# Editing a nanobody against a DnaA N-terminal domain

The target is a DnaA N-terminal domain-containing protein from Calidifontibacillus erzurumensis, possibly a single domain of it. The site is a mostly helical surface mixing aromatic, polar and charged side chains.

Target sequence: MEKTNAKKAGTCVLYSIQKGAIDSKELQQLWTKVQNHLENQLSKQSYETWVKPTELLEINHFKRETIIAVPNEFAQDWLQSRYTKIFKEALYNVTNCCFRVIFVERKEAES

Starting nanobody: DVQLVESGGGLVQPGGSLRLSCAASESTLSSYPMAWYRQGPGEQRELVAVIFTSGSTFYADSVKGRFTISRDNAKNMVYLLMSNLRPEDTAVYYCNRGPRSPWGQGTQVTVSS

Here is the predicted structure of the unmutated complex.
């Protein structure tokens, strides 16, 4: 088992990447890395149901907050009650920072 | 106000089967993801299965392979087919459009020898 050295400097990746706003492409690339991390830990059903439909709307490294869009109330409830810890851990593995995770239901288009 | 009415529960022996039904009096269920939850004695309500508007499904690990959620849009019904029932499946079962929406009375399922 190969371990990353989590004690090295402790510098948040976002802090070292930029001091200003993160653009939408960087946000998407970051989120893809977080989702890939979670895909490796979850069953296919769990990943496709609860993680794959998520979108990172905001990441604020000063407030240490992430705002994550989810597709419906069931997803919001499931992620808040069961997946908060693993999302925080995935964010830590990708960014080297501890973030609070806030799940918000995105508005669905009328069918 | 949407009222959801669960039915089809009862007493069944281990290994048995039941089909639960969920009906709405005035709202089209096909426009929403729909879920079954259950609450056993002294326990918190837990998610059992979800059917999404796309038709894809999710099952809790404890019921996967034994339970099937489905819907009939023409009848405006959602179902939970439960097979190979076990004593730990004993609970009041609820259908719901979202955990913040009002809950119905539920339907009791009792699995006992």
């Amino acid at each position: 088992m190969e371990k990353t050295n989590a004690k090295k400097a402790g510098t948040c990746v976002l802090y070292s990447i930029q001091k200003g706003a993160i653009d939408s492409k960087e946000l998407q690339q970051l989120w893809t890395k977080v989702q890939n991390h979670l895909e490796n830990q979850l069953s296919k059903q769990s990943y496709e149901t609860w993680v794959k439909p998520t979108e990172l709307l905001e990441i604020n490294h000063f407030k240490r907050e992430t705002i994550i869009a989810v597709p419906n109330e069931f997803a919001q409830d499931w992620l808040q009650s069961r997946y908060t810890k693993i999302f925080k851990e995935a964010l830590y593995n990708v960014t080297n920072c501890c973030f609070r995770v806030i799940f918000v239901e995105r508005k669905e288009a009328e069918s | 106000d949407v009222q959801l009415v669960e039915s089809g529960g009862g007493l069944v022996q281990p290994g048995g089967s039941l089909r639960l039904s969920c009906a709405a009096s005035e709202s089209t269920l096909s426009s929403y993801p729909m879920a079954w939850y259950r609450q056993g004695p002294g326990e918190q309500r837990e998610l059992v299965a979800v059917i999404f508007t796309s038709g894809s499904t999710f099952y809790a690990d404890s019921v996967k392979g034994r339970f099937t959620i489905s819907r009939d849009n023409a009848k405006n019904m959602v179902y939970l087919l439960m097979s190979n029932l076990r004593p730990e499946d004993t609970a009041v079962y609820y259908c719901n459009r979202g955990p913040r929406s009002p809950w119905g009375q539920g339907t009791q399922v009792t699995v006992s020898s």

Numbering is sequential along each chain and follows no antibody scheme. All structures and binding changes are computed, and none is confirmed by measurement.

The site includes target Q45, T49 and W50 in one stretch and N72, E73, F74, D77 and W78 in another. Edits always refer to the binder, and each variant is compared with the baseline, the best design so far.

## A35->M and Y59->L

In which direction do A35->M and Y59->L push binding?

Prediction: Sharply downward. In the baseline, A35 in CDR1 rests against target F74, and Y59 in CDR2 makes a backbone hydrogen bond to target Q45. The variant cannot be placed reliably. Methionine may crowd F74, though either edit could be responsible.

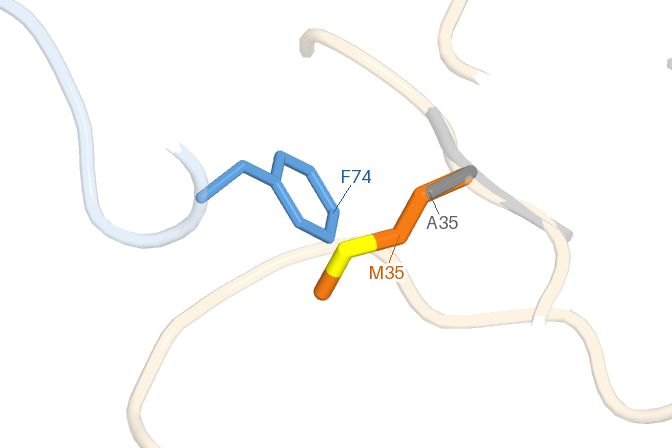
A35->M overlaid on the baseline pose beside target F74, with the old side chain gray, the new one orange and the target blue. The close-ups each come from a single predicted structure, whose polar contacts are dashed; some don't hold up in repeat predictions, and the text doesn't count them.

## P33->H and N96->V

How do P33->H and N96->V alter the interaction?

Prediction: It is greatly enhanced. H33 in CDR1 keeps proline's contacts with target N72 and F74. In CDR3, V96 packs against F74, which asparagine only grazed, and binder Y37 gains a hydrogen bond to target D77. Nonpolar valine plausibly suits the aromatic ring better, but the edits are not tested separately. Both carry forward into the new baseline.

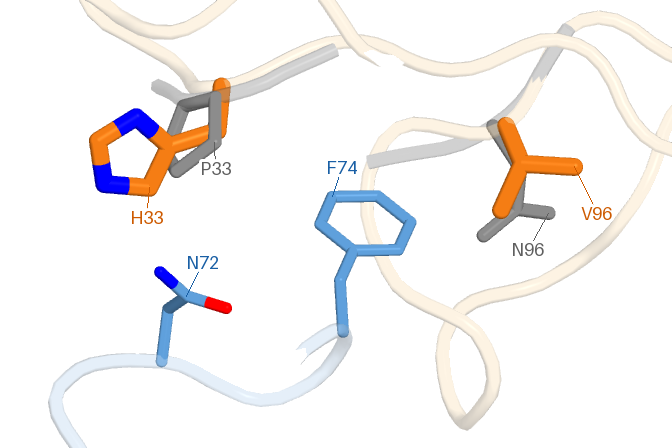
P33->H and N96->V beside target N72 and F74.

## F58->Y and S101->T

What is the net effect of F58->Y and S101->T on binding?

Prediction: A large net loss. F58 in CDR2 lies against target Q45, T49, W50 and W78, while S101 in CDR3 only brushes target E73. No dependable complex emerges after the edits. Tyrosine's hydroxyl may be awkward to accommodate near the tryptophans.

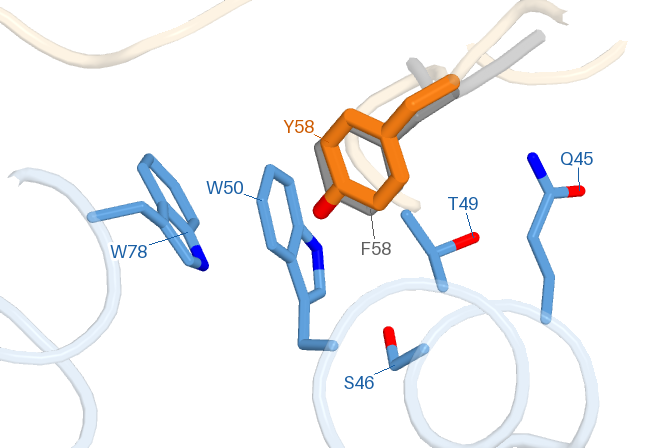
F58->Y among target Q45, T49, W50 and W78.

## M34->V and S101->V

After M34->V and S101->V, does the nanobody bind more or less avidly?

Prediction: Much less avidly, it seems. M34 in CDR1 hardly reaches target F74, and S101 is similarly marginal at target E73. These faint contacts do not explain why the variant lacks a reliable placement.

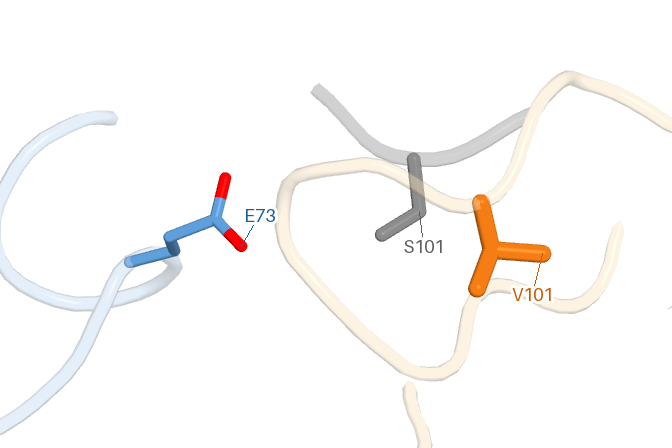
S101->V overlaid on the baseline pose near target E73.

## M34->A and F58->W

Do M34->A and F58->W make the nanobody bind better?

Prediction: No, binding stays about the same. A34, like methionine, only grazes target F74. W58 keeps phenylalanine's contacts and adds a hydrogen bond to target S46. A larger aromatic ring appears to fit, but the pair brings no clear gain and is not kept.

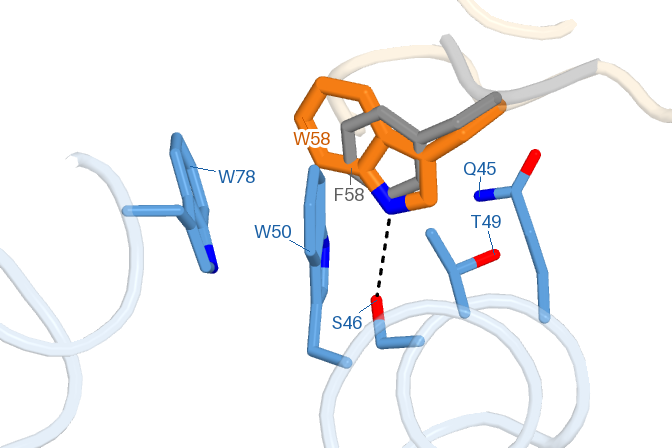
F58->W among target Q45, S46, T49, W50 and W78.

## V50->M and Y59->L

Do V50->M and Y59->L hurt binding?

Prediction: Yes, badly. Binder V50 in CDR2 sits at the fringe of target W50 and F74, where a longer side chain may lack room. Leucine could in principle keep Y59's backbone bond to target Q45, but the variant's position is too uncertain to tell.

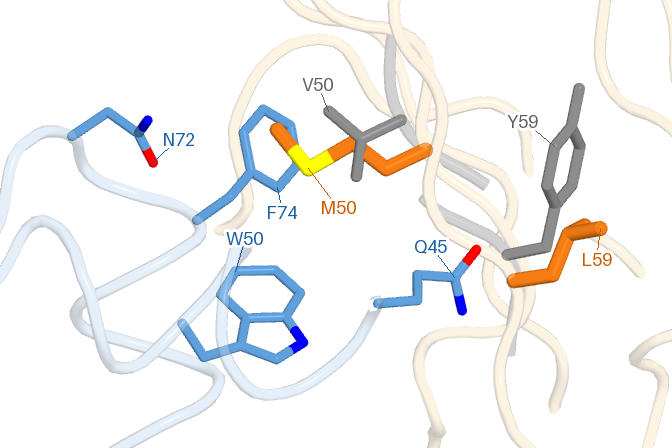
V50->M and Y59->L near target Q45, W50 and F74.

## F52->N and T57->I

In which direction do F52->N and T57->I push binding?

Prediction: Steeply downward. Both edits lie in CDR2, where F52 leans on target T49 and T57 skims target Q45 and T49. No convincing arrangement is found for the variant. Small, polar asparagine may fail to replace the ring's packing surface.

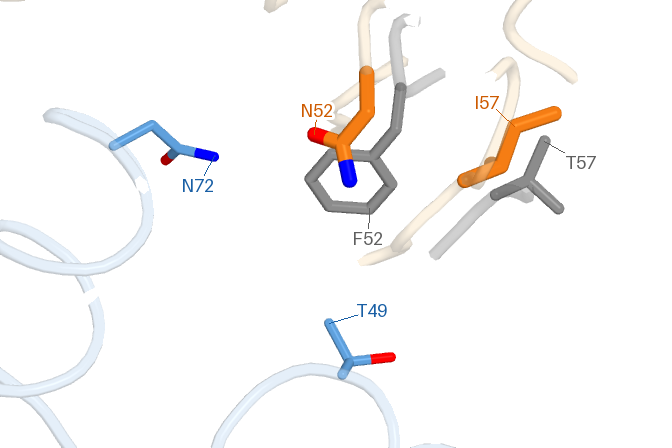
F52->N and T57->I near target T49 and N72.

## F52->A and F58->L

How do F52->A and F58->L alter the interaction?

Prediction: It is greatly diminished. The edits remove the rings covering target T49 and the neighbouring tryptophans, and the modelled complex becomes unreliable. Alanine and leucine are still nonpolar, which suggests that size and shape matter too.

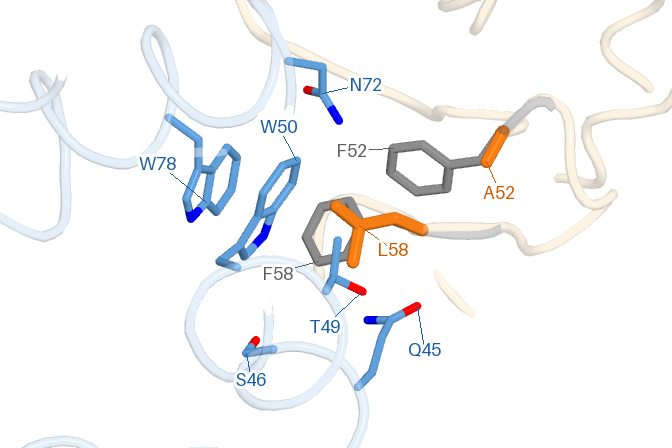
F52->A and F58->L overlaid on the baseline pose near target T49, W50 and W78.

## G98->S and P99->N

What is the net effect of G98->S and P99->N on binding?

Prediction: A large net loss. In CDR3, P99's packing against target E73, F74 and D77 gives way to a backbone hydrogen bond between N99 and E73. S98 now packs against F74, which glycine scarcely reached.

Elsewhere, binder E46 gains a salt bridge to target R82 and binder V50 settles against F74, while binder Y59 loses its bond to target Q45. The new contacts may not make up for proline's packing and rigidity.

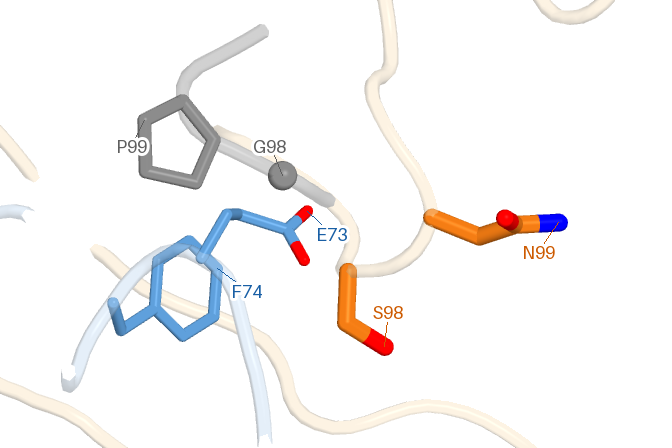
G98->S and P99->N near target E73 and F74, with the old binder overlaid on the new pose.

## A35->T and R100->F

After A35->T and R100->F, does the nanobody bind more or less avidly?

Prediction: Far less avidly, it seems. In the baseline, R100 in CDR3 forms salt bridges with target E73 and E105 and a hydrogen bond to target Q76. The variant sits differently: F100 lies against target L27, Q28 and W31, and T35 has no lasting contact in place of alanine's with target F74. Losing the positive charge may help displace the binder.

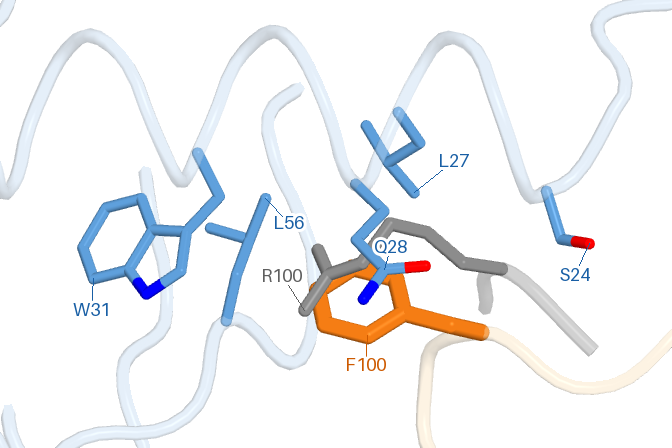
R100->F near target S24, L27, Q28 and W31, with the old binder overlaid on the new pose.

## F58->Q and R97->E

Do F58->Q and R97->E improve binding?

Prediction: No, the variant binds much worse. Glutamine replaces the ring beside target W50 and W78 with a polar amide. R97 in CDR3 only brushes target F74, but reversing its charge near acidic target E73 and D77 could cause repulsion. Without a trustworthy structure, the cause remains open.

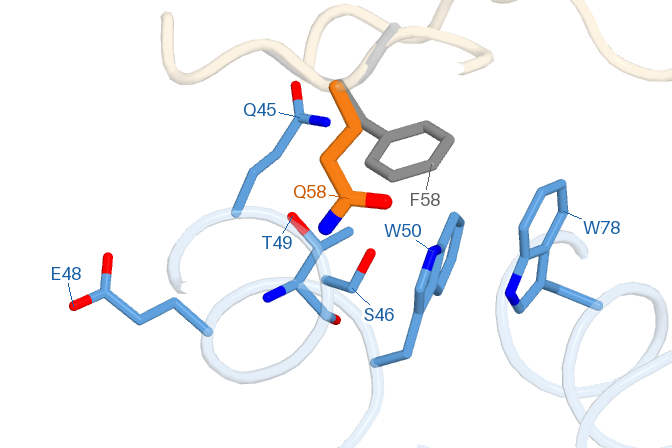
F58->Q overlaid on the baseline pose near target Q45, T49, W50 and W78.

## F52->H and F58->Y

Do F52->H and F58->Y hurt binding?

Prediction: Yes, severely. Both positions stay aromatic, yet the variant finds no well-defined position. The patch around target T49 and W50, which the phenylalanines cover, may disfavor these more polar rings.

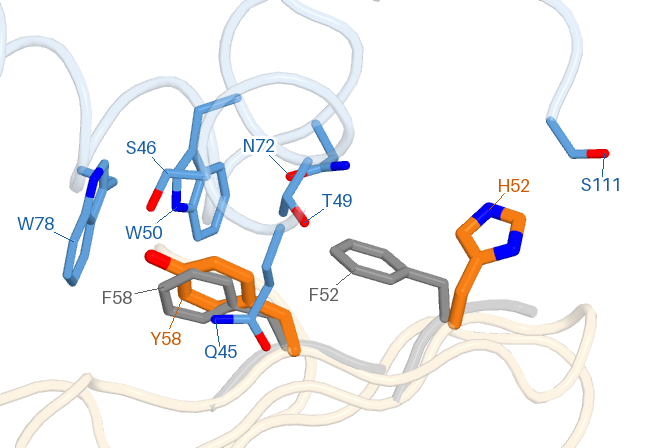
F52->H and F58->Y overlaid on the baseline pose near target T49, W50 and W78.

## F58->I and G98->S

In which direction do F58->I and G98->S push binding?

Prediction: Strongly downward. Branched isoleucine may fit target W50 and W78 less well than a flat ring does. Serine adds a side chain where glycine skims target E73 and F74, but the variant's contacts cannot be read with confidence.

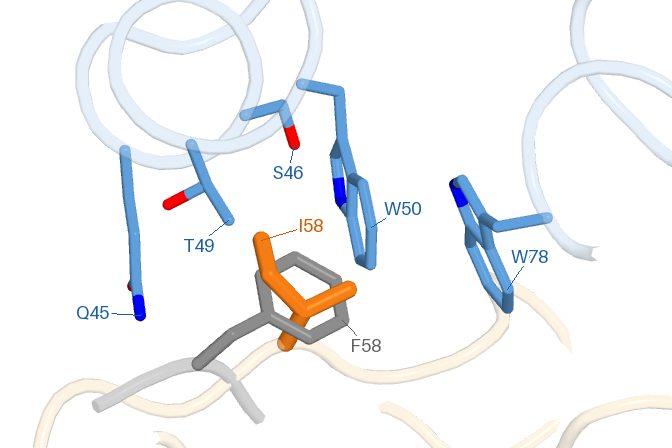
F58->I among target Q45, T49, W50 and W78.

## T57->L and G98->S

How do T57->L and G98->S alter the interaction?

Prediction: It is enhanced. L57 stays peripheral, just reaching target Q45. S98 makes a hydrogen bond to target E73 that glycine lacked, while binder R100 loses its backbone bond to that residue. The new bond may help, but G98->S also appears in much poorer variants, so the accompanying edit seems to matter. Both edits join the baseline.

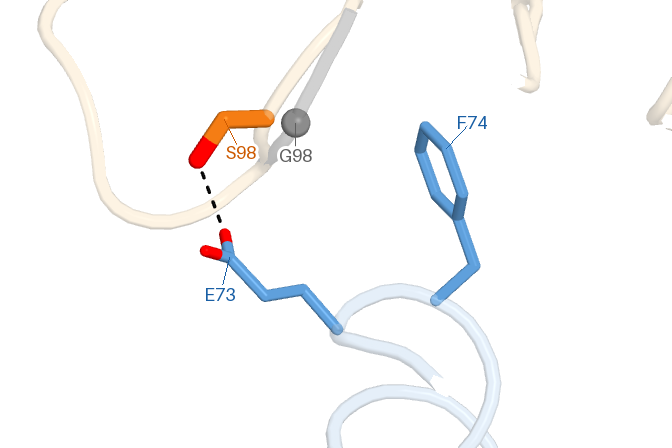
G98->S beside target E73 and F74.

## S98->N and P99->F

What is the net effect of S98->N and P99->F on binding?

Prediction: A heavy net loss. Larger side chains replace the serine bonded to target E73 and the proline nestled against target E73, F74 and D77. The binder's placement becomes uncertain, perhaps because CDR3 loses its fit.

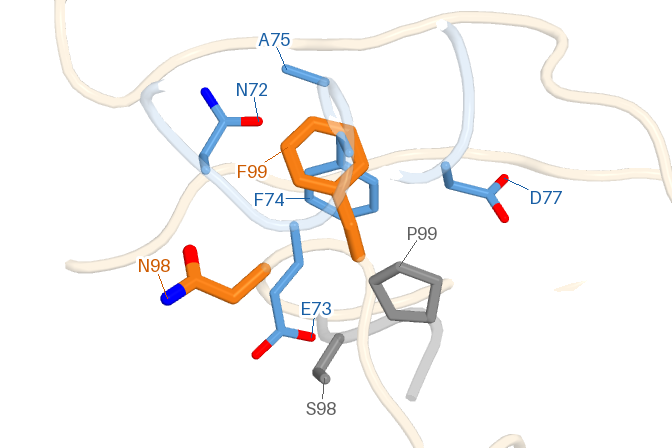
S98->N and P99->F overlaid on the baseline pose near target E73, F74 and D77.

## F52->I and L57->I

After F52->I and L57->I, does the nanobody bind more or less avidly?

Prediction: Much less avidly, it seems. No credible complex results. Since L57 hardly meets target Q45, losing F52's ring against target T49 is the simpler explanation, although isoleucine at position 57 could contribute.

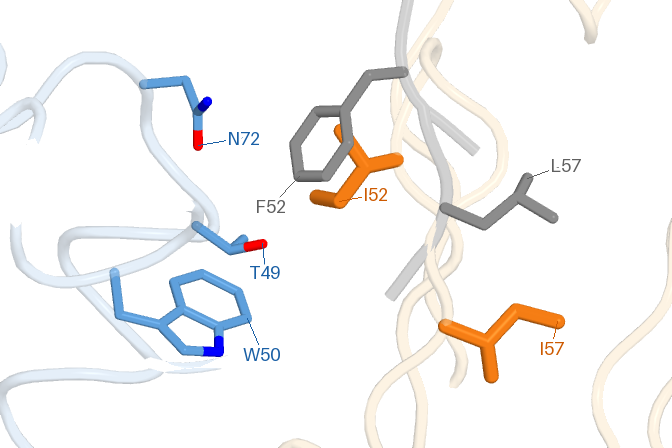
F52->I and L57->I near target T49, W50 and N72.

## A35->W and Y59->R

Do A35->W and Y59->R make the nanobody bind better?

Prediction: No, it binds far worse. Tryptophan probably overfills alanine's space beside target F74, while arginine adds charge at the position bonded to target Q45. The variant's geometry is too doubtful to separate these effects.

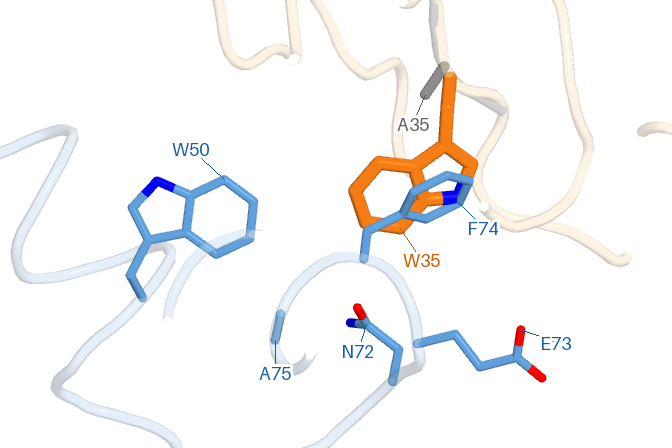
A35->W overlaid on the baseline pose near target W50, E73 and F74.

## The design with P33->H, T57->L, N96->V and G98->S

The best design overall carries these four edits. It is predicted to bind far better than the start, with moderate confidence in its modelled interface.

Final sequence: DVQLVESGGGLVQPGGSLRLSCAASESTLSSYHMAWYRQGPGEQRELVAVIFTSGSLFYADSVKGRFTISRDNAKNMVYLLMSNLRPEDTAVYYCVRSPRSPWGQGTQVTVSS

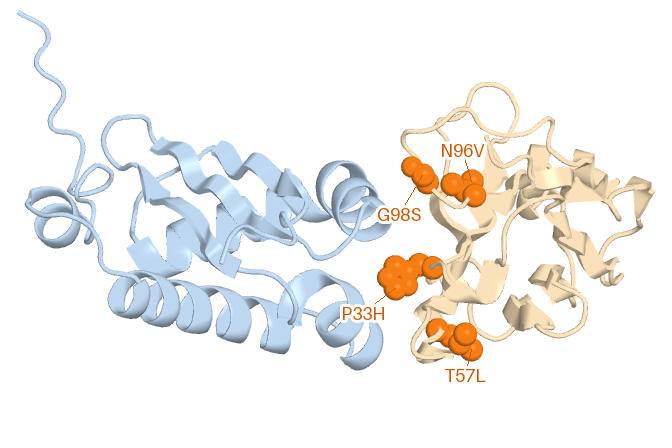
The final complex, with the target pale blue, the binder pale orange and the side chains that differ from the start as orange spheres.

## What this target wants from a binder

Because the edits come in pairs, preferences at single positions are inferences. The predictions favor surrounding target F74 with binder H33, A35, Y37, V96 and P99, keeping position 35 small, 96 nonpolar and 99 a proline.

Over target T49, W50 and W78, they favor hydrophobic cover from binder L47, F52 and F58. Tryptophan at 58 appears tolerated, at least alongside M34->A.

Around these patches they favor polar partners: binder S98 and R100 for target E73 and Q76, binder framework Y37 and R45 for target D77, and binder Y59 with its backbone bond to target Q45.

The predictions disfavor variants that enlarge binder A35, replace F52, Y59, P99 or R100, put tyrosine or a non-aromatic residue at 58, or add branching at 101. Extra hydrogen bonds or salt bridges alone do not ensure better predicted binding.